The target is a SpoIIAA-like protein from Mariprofundus.

Target sequence: MPHSIVWEPEGIFRAFSGIVSGEEILESNLVLYDDVRFESARYIINNFTEISGHAIEPDHLSAFASTDEMISQLKHEFKIALIVPQDAYVGLARRLCAITNNKLFEYRIFNTVDDARKWVKISSE

Starting nanobody, numbered sequentially along its chain: EVQLVESGGGLVQTGDSLRLSCAASGSTSDPMLSAWFRQAPGKQRELVARVMRSGNTAYADFAKVRFTISRDTAKQTVYLQMSSLRPEDTAVYYCAVLGLFDLYWGQGTQVTVSS

Backbone model:
């Protein structure tokens, strides 16, 4: 159906498919943040390369940013990789990155899983 | 439309306790997250405590021992029990509730702790 979640020893790999709604992402985020494994997770890799479309609105972006701000205040450094399939989706991902306002969640956009995995293995400053 | 009304603030002395309430009115299904924030003059708004839909709670370091967040789902109310209050707890306390994709804020209730 809409997405899969794989918990890895140090992080999370989440892959979306089909048409992705803002509600799906927000609900998934809150489930992940409420999981005990999230406390030790250092990254999440969000793979959007297989989606066929999205229904993400500006209010959804604001909700993502606000939720992340609420959660980040109680967490160590955490990397958020956004793997987008093409230039058309990069603008949406950049809008999300621009409205986030916390130092502990670091967001970065990638074209490939390999590049995202290289980045999440880099030690925090 | 959801409206949040905070109450229970006021002027108290160091060492006192207060219980803040945040009553939600309007149409919201079980909120995904409810939280209390505070903002002291000249400072950024900071998280005090949150409670997830599951009932799981988390607290800022300054609140872990002295404050308790809870909720009454039937009354659509979120509480913040504050004890052993200190002058540095002086702030406007805001309730926040996250529904499915809507974030709602209350207008705040002042807490002032004197020496």
């Amino acid at each position: 159906m809409p997405h899969s979640i794989v918990w890895e020893p140090e992080g999370i790999f989440r892959a979306f498919s089909g048409i992705v709604s803002g509600e799906e992402i927000l609900e998934s985020n809150l489930v992940l943040y409420d999981d005990v494994r999230f406390e030790s997770a250092r990254y999440i890799i969000n793979n959007f390369t297989e989606i066929s479309g999205h229904a993400i609105e500006p209010d959804h972006l604001s909700a993502f940013a606000s939720t992340d701000e609420m959660i980040s205040q109680l967490k160590h450094e955490f990397k958020i990789a956004l793997i987008v399939p093409q230039d058309a989706y990069v603008g949406l991902a950049r809008r999300l990155c621009a409205i986030t306002n916390n130092k502990l969640f670091e967001y970065r956009i990638f074209n490939t899983v390999d590049d995202a995995r290289k980045w999440v293995k880099i030690s925090s400053e | 439309e959801v409206q949040l009304v905070e109450s229970g603030g006021g002027l108290v002395q160091t060492g006192d306790s207060l219980r803040l309430s945040c009553a939600a009115s309007g149409s919201t299904s079980d909120p995904m997250l409810s939280a209390w924030f505070r903002q002291a003059p000249g400072k950024q708004r900071e998280l005090v405590a949150r409670v997830m839909r599951s009932g799981n709670t988390a607290y800022a370091d300054f609140a872990k021992v002295r404050f308790t967040i809870s909720r009454d789902t039937a009354k659509q109310t979120v509480y913040l029990q504050m004890s052993s209050l200190r002058p540095e707890d002086t702030a406007v306390y805001y309730c926040a509730v996250l529904g499915l994709f809507d974030l709602y804020w209350g207008q705040g209730t002042q807490v002032t702790v004197s020496s």

All structures and binding effects described here are computed, and none has been measured.

## Round 1

Swapping the binder's Leu33 to Lys and Ala58 to Tyr is predicted to weaken binding, so the starting design remains the incumbent. Leu33, in CDR1, rests against the target's Met70, while Ala58, in CDR2, only grazes target Leu74. The variant cannot be placed reliably. A charge beside a greasy methionine is a plausible cost, but the tyrosine could also be responsible.

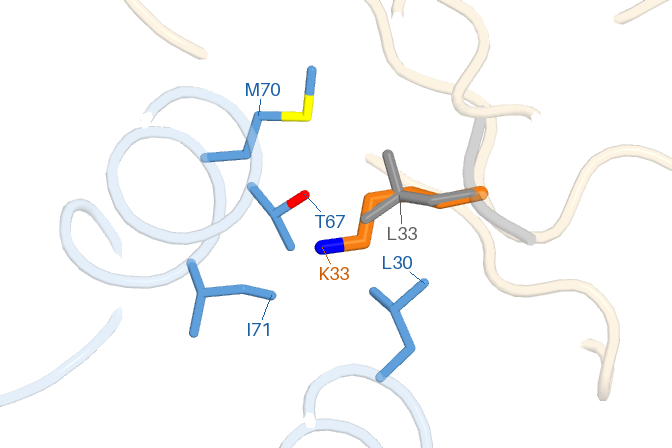
Leu33 to Lys, laid onto the earlier pose near Leu30, Thr67, Met70 and Ile71, with the old side chain gray, the new one orange and target residues blue. Each close-up shows one of several predicted models, with close polar atoms joined by dashes; the description keeps to bonds found in a majority of the models.

## Round 2

Leu33 to Thr with Arg50 to Gln is predicted to diminish binding, and both are dropped. Again the model settles on no dependable pose. Threonine offers target Met70 less nonpolar surface than leucine, and glutamine shortens a CDR2 side chain that just reaches target Ile71. Either could matter.

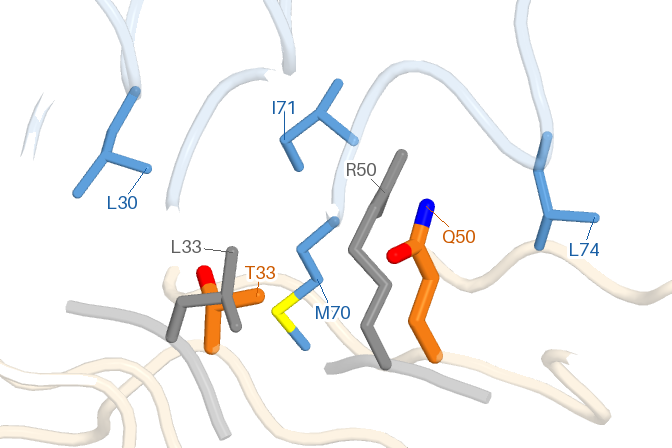
Arg50 to Gln and Leu33 to Thr, near target Leu30, Met70, Ile71 and Leu74.

## Round 3

Asn56 to Ser and Leu98 to Ile leave predicted binding about level, and the incumbent stays. In CDR2, serine still hydrogen-bonds to target Asp34 but gives up asparagine's backbone bond and close packing there. In CDR3, isoleucine keeps the contact with target Thr67 and adds Met70, which the binder's Leu103 loses. The gains and losses may simply cancel.

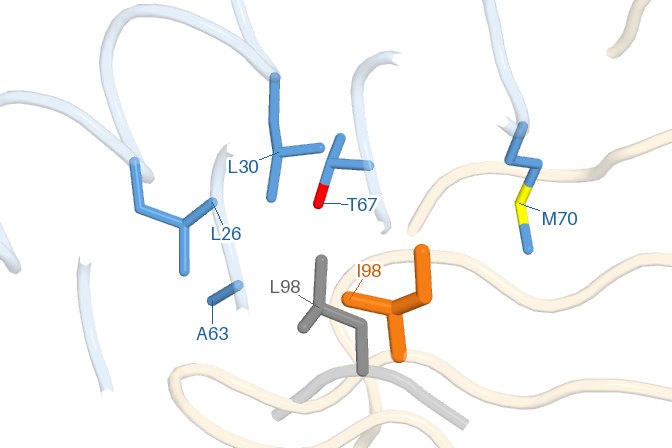
Leu98 to Ile, near target Leu30, Thr67 and Met70.

## Round 4

Together, Ser54 to Asn and Asn56 to Thr are predicted to weaken binding and are discarded. Both original CDR2 residues hydrogen-bond to target Asp34. Their replacements are also polar, yet the variant has no trustworthy pose, which suggests that the reach and geometry of the donors matter.

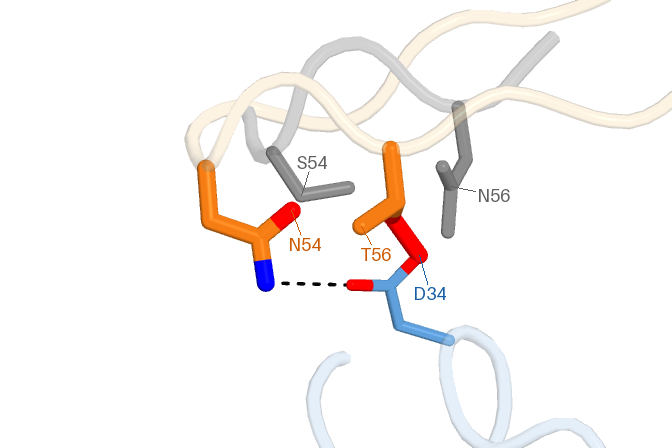
Asn56 to Thr and Ser54 to Asn, beside target Asp34.

## Round 5

Gly99 to Thr is predicted to boost binding, giving a new incumbent. Neither residue makes a lasting contact with the target, but the neighboring binder Leu100 now also lies against target Leu26. Threonine restricts the backbone more than glycine does, so it may help by shaping CDR3.

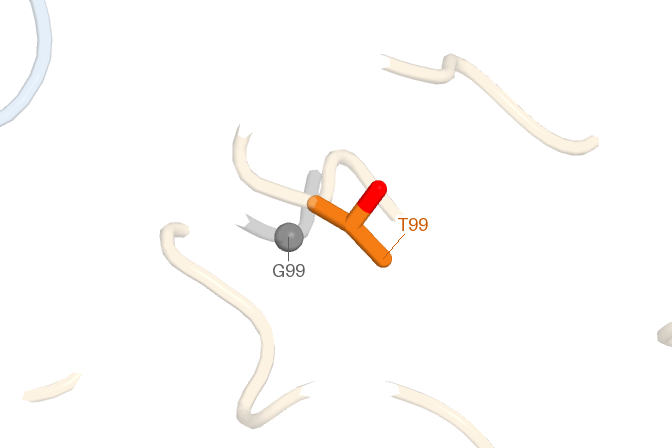
Gly99 to Thr, with no target residue close enough to draw.

## Round 6

Asn56 to Arg and Phe101 to Arg are predicted to strengthen binding greatly, and both carry forward. Asn56 hydrogen-bonds only to target Asp34. Arg56 forms salt bridges with Asp34 and Glu39, bonds to the backbone of Tyr33 and Asp34, and leans on Val36. The binder's Ser54 also gains a backbone hydrogen bond with Asp34.

In CDR3, Phe101 lies against target Glu23 and His60, whereas Arg101 forms a salt bridge with the first and a hydrogen bond with the second. Long, positive side chains suit both acidic patches, though this round cannot divide the credit.

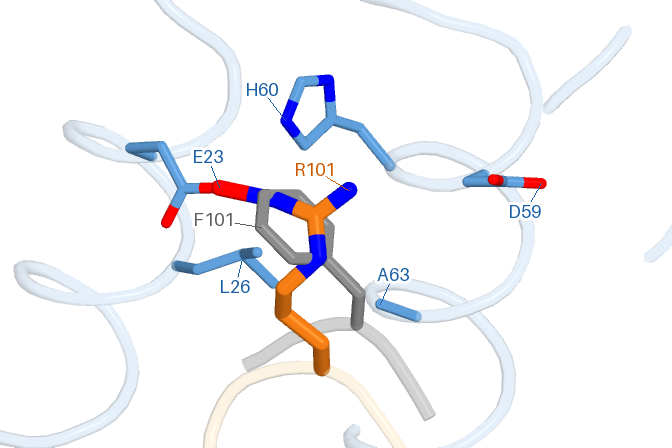
Phe101 to Arg, near target Glu23, Asp59 and His60.

## Round 7

Arg53 to Gln is predicted to diminish binding and is not kept. This CDR2 arginine touches target Leu30, while glutamine finds no stable partner. The binder's Arg56 settles against target Asp34, apparently without making up the difference. Arginine's length probably helps here, as may its charge near an acidic surface.

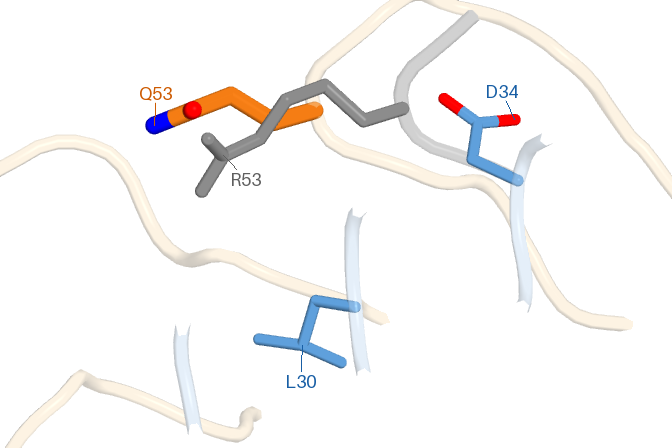
Arg53 to Gln, near target Leu30 and Asp34.

## Round 8

Arg50 to Gly, Arg56 to Phe and Leu98 to Ala are predicted to weaken binding severely, leaving the incumbent in place. The variant's position on the target is uncertain. Phenylalanine cannot reproduce Arg56's salt bridges with target Asp34 and Glu39, alanine has less reach than leucine toward Thr67 and Met70, and glycine removes a side chain skimming Met70, Ile71 and Leu74. The swaps cannot be judged separately.

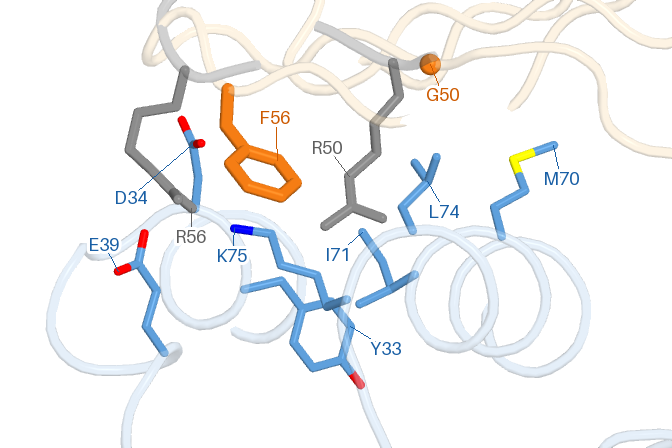
Arg56 to Phe and Arg50 to Gly, near target Asp34, Glu39, Met70, Ile71 and Leu74.

## Round 9

The pairing of Arg50 to Val with Ser54 to Arg is predicted to diminish binding sharply and is set aside. Valine makes a nonpolar contact with target Leu74. Arg54, however, merely lies against target Asp34, without serine's hydrogen bonds, and the binder's Arg101 loses its salt bridge to target Glu23. A positive charge near an acid does not guarantee pairing, and this spot may need a small donor.

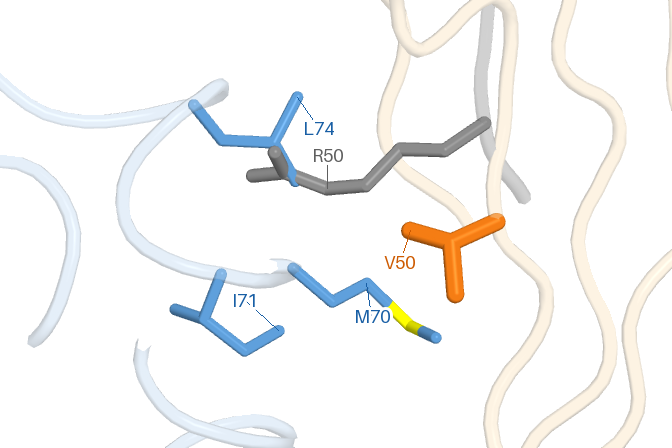
Arg50 to Val, near target Met70, Ile71 and Leu74.

## Round 10

With Met32 to Trp, predicted binding is essentially unchanged, as is the incumbent. The flexible CDR1 methionine touches target Leu30, Tyr33, Thr67 and Ile71, while tryptophan touches Leu30 and Val31. New contacts from binder Arg101 to target His60 and binder Leu103 to target Ser66 may offset the loss.

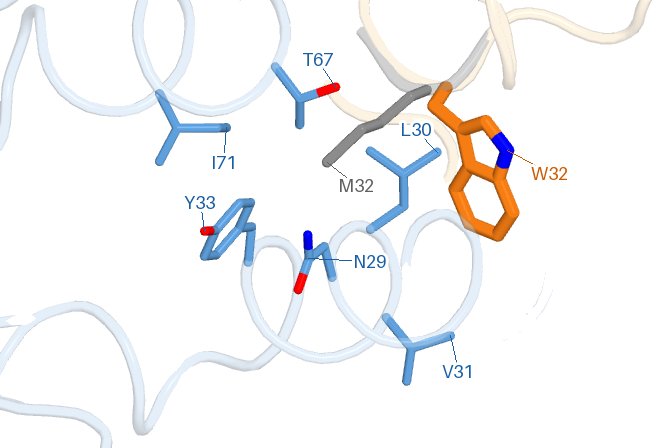
Met32 to Trp, near target Leu30, Val31, Tyr33, Thr67 and Ile71.

## Round 11

Arg101 to His is predicted to weaken binding markedly, so arginine stays. Shorter and mostly uncharged, histidine loses the salt bridge to target Glu23 and the hydrogen bond to His60, and holds no other contact. Small gains at binder Leu47 and Leu98 do not compensate. Because this swap comes alone, it shows that the predictions strongly prefer arginine to histidine here.

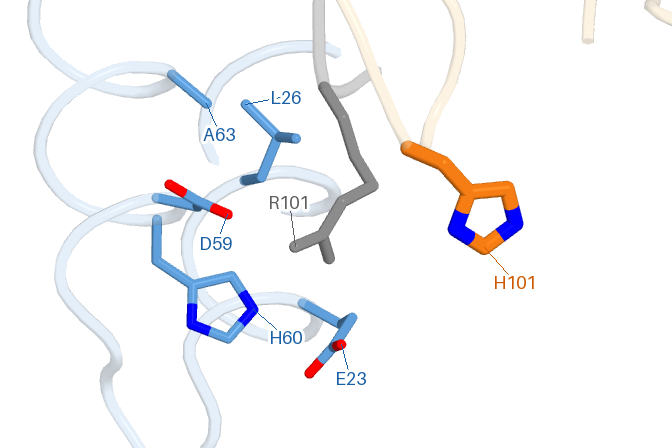
Arg101 to His, near target Glu23, Asp59 and His60.

## Round 12

Pro31 to Ile plus Met32 to Tyr is predicted to diminish binding, and neither is retained. Binder position 31 has no consistent target contact in either form. Of methionine's partners, tyrosine keeps only target Leu30, although binder Arg50 and Ala58 close in on target Leu74. The cost could lie in the lost packing or in removing a proline that shapes CDR1.

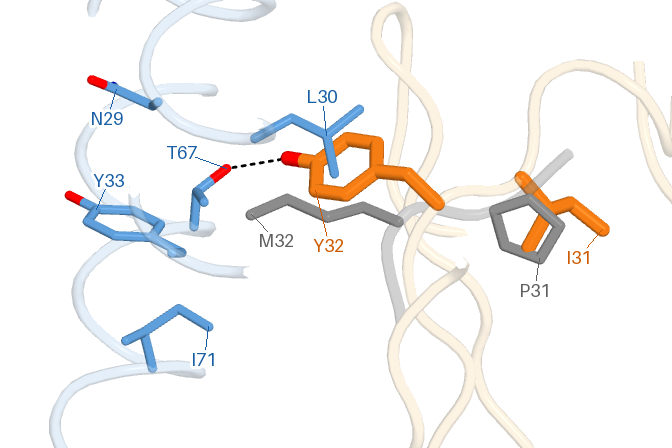
Met32 to Tyr and Pro31 to Ile, near target Leu30, Tyr33, Thr67 and Ile71.

## Round 13

Met32 to Ser, Leu100 to Gly and Arg101 to Tyr are predicted to weaken binding, and the incumbent holds. Serine reaches only target Leu30. Glycine gives up leucine's packing against target Leu26 and Glu27, barely brushing the former. Tyrosine lies against target Glu23 and Leu26 but cannot form a salt bridge. Each swap removes something, so the loss may be shared.

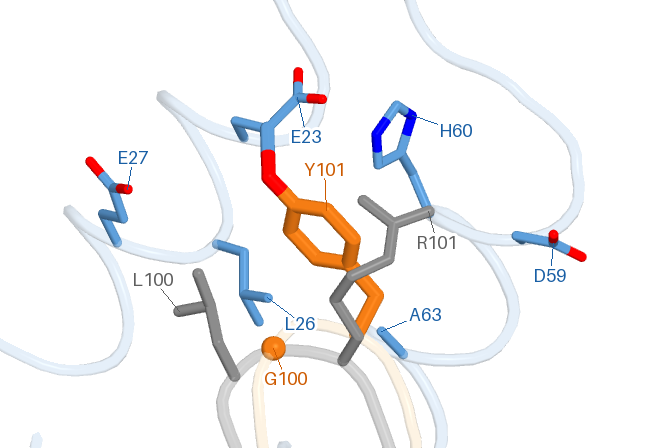
Arg101 to Tyr and Leu100 to Gly, near target Glu23, Leu26, Glu27 and His60.

## Round 14

Combining Met52 to Ser, Tyr59 to Asn and Arg101 to Met is predicted to diminish binding, and none is adopted. In CDR2, serine trades methionine's packing against target Asp34 and Ile71 for a hydrogen bond to Asp34. Binder position 59 only brushes target Leu74 either way. Met101 touches target Asp59 and His60 without arginine's polar bonds. The losses at binder positions 52 and 101 are the likelier causes.

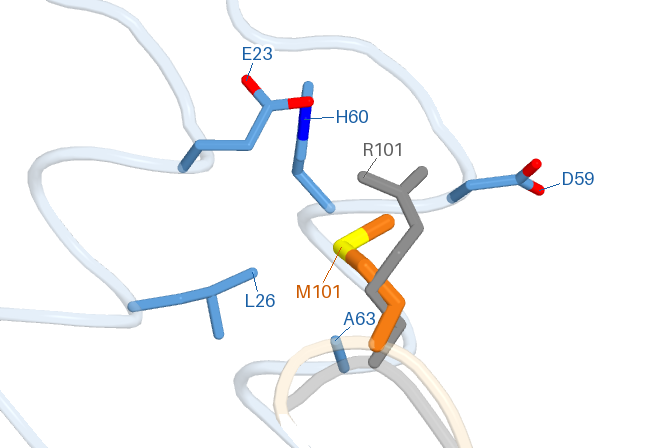
Arg101 to Met, near target Glu23, Asp59 and His60.

## Round 15

Leu98 to Arg is predicted to strengthen binding and joins the incumbent. Leucine sits against target Thr67 and Met70. Arginine instead runs along Leu30 and Ala63 and hydrogen-bonds to Ser66 and Thr67, so its nonpolar stem and polar tip appear to suit this mixed surface. The binder's Leu47 also gains a backbone bond with target Gln73. The benefit comes even though binder Arg101 loses its bridge to target Glu23 and binder Leu103 leaves target Met70.

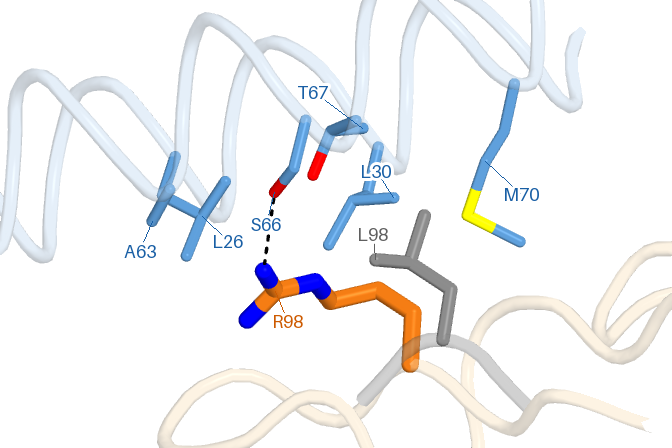
Leu98 to Arg, near target Leu30, Ala63, Ser66, Thr67 and Met70.

## Round 16

Reverting Arg56 to Asn and Thr99 to Gly is predicted to weaken binding substantially, so both reversions are dropped. Arg56 bonds to the backbone of target Asp34 and touches Val36, while asparagine scarcely reaches Asp34 and Glu39. Glycine loses threonine's faint contact with target Leu26. Binder Arg101 regains its bridge to target Glu23, which is not enough. The result agrees with rounds 5 and 6 but isolates neither swap.

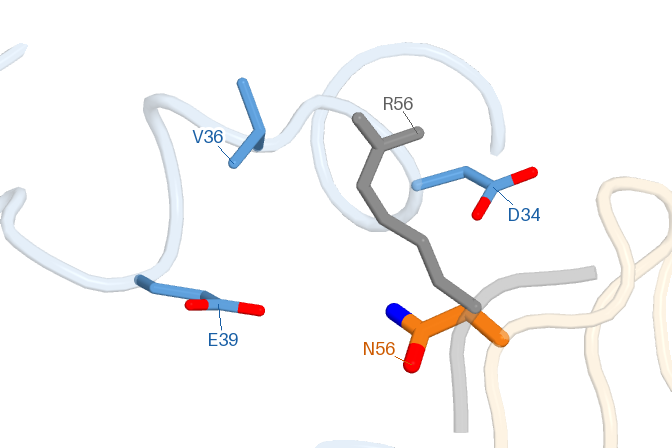
Arg56 to Asn, near target Asp34, Val36 and Glu39.

## Round 17

Leu33 to Ile has little predicted effect on binding, and leucine stays. Isoleucine keeps the contacts with target Met70 and Ile71 and adds Leu30, while the binder's Arg98 shifts from Leu30 to Met70. This nonpolar patch seems to accept either isomer.

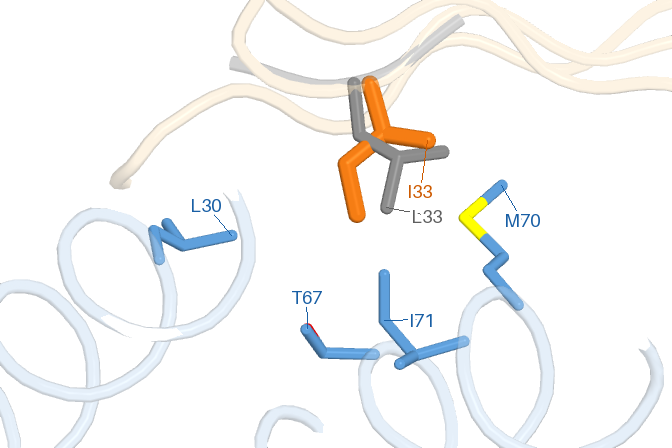
Leu33 to Ile, near target Leu30, Met70 and Ile71.

## Round 18

Met32 to Tyr, Met52 to Phe and Ala58 to Gln are predicted to boost binding, and all enter the incumbent. Tyr32 keeps methionine's contact with target Leu30 and adds packing and a hydrogen bond at Glu27. Phe52 covers target Tyr33, Asp34 and Ile71, as methionine does. Gln58 exchanges alanine's contact with target Leu74 for a hydrogen bond to Glu39. Elsewhere, binder Arg50 bonds to the backbone of target Met70, while binder Leu33 loses Met70 and Ile71.

The new hydrogen bonds may explain the gain, but no swap is isolated. Tyr32 makes no such bond in round 12, so its value probably depends on its surroundings.

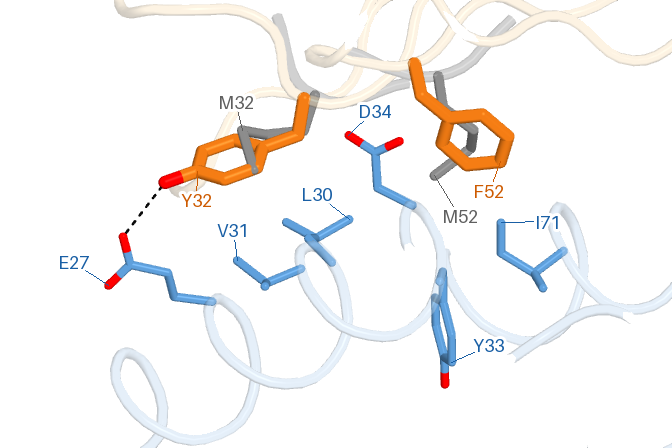
Met52 to Phe and Met32 to Tyr, near target Glu27, Leu30, Tyr33, Asp34 and Ile71.

## The resulting design

The best design overall is the incumbent from round 18: EVQLVESGGGLVQTGDSLRLSCAASGSTSDPYLSAWFRQAPGKQRELVARVFRSGRTQYADFAKVRFTISRDTAKQTVYLQMSSLRPEDTAVYYCAVRTLRDLYWGQGTQVTVSS

It differs from the start at Tyr32, Phe52, Arg56, Gln58, Arg98, Thr99 and Arg101. It is predicted to bind far more strongly, and its interface is modelled with confidence.

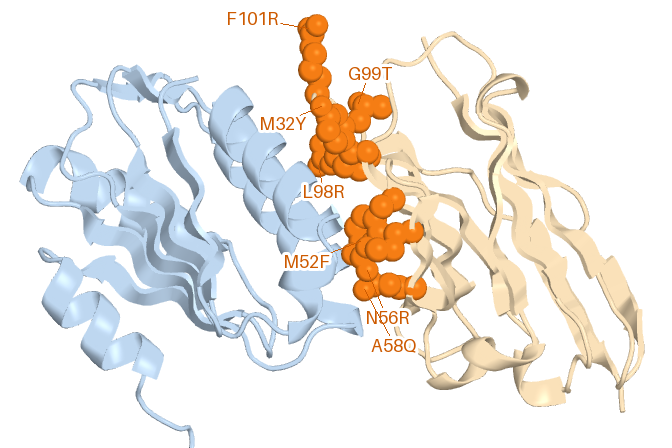
The final complex, with the target pale blue, the binder pale orange and side chains that differ from the start as orange spheres.

## What this target wants

The predictions favor hydrogen-bond donors and positive charge around the target's Asp34 and Glu39. The binder supplies these through a small Ser54, a long Arg56 and Gln58.

Along the target's helices, they favor nonpolar cover. Binder Phe37 and Leu103 meet Met70, Leu47 meets Gln73 and Leu74, Phe52 meets Tyr33 and Ile71, and Leu100 meets Leu26 and Glu27. Where the surface is mixed, side chains that both pack and hydrogen-bond fare well: Arg98 at target Leu30, Ser66 and Thr67, Tyr32 at Glu27 and Leu30, and Arg50 at Met70, Ile71 and Leu74.

The predictions also favor keeping binder Arg53, Thr99 and Arg101, although none holds a steady contact in the final model. The clearest swaps to avoid are Arg53 to Gln and Arg101 to His. Polar residues at binder position 33, larger ones at 54, and replacements for Arg50 also accompany weaker predicted binding, but only in combination with other swaps, so those warnings are less certain.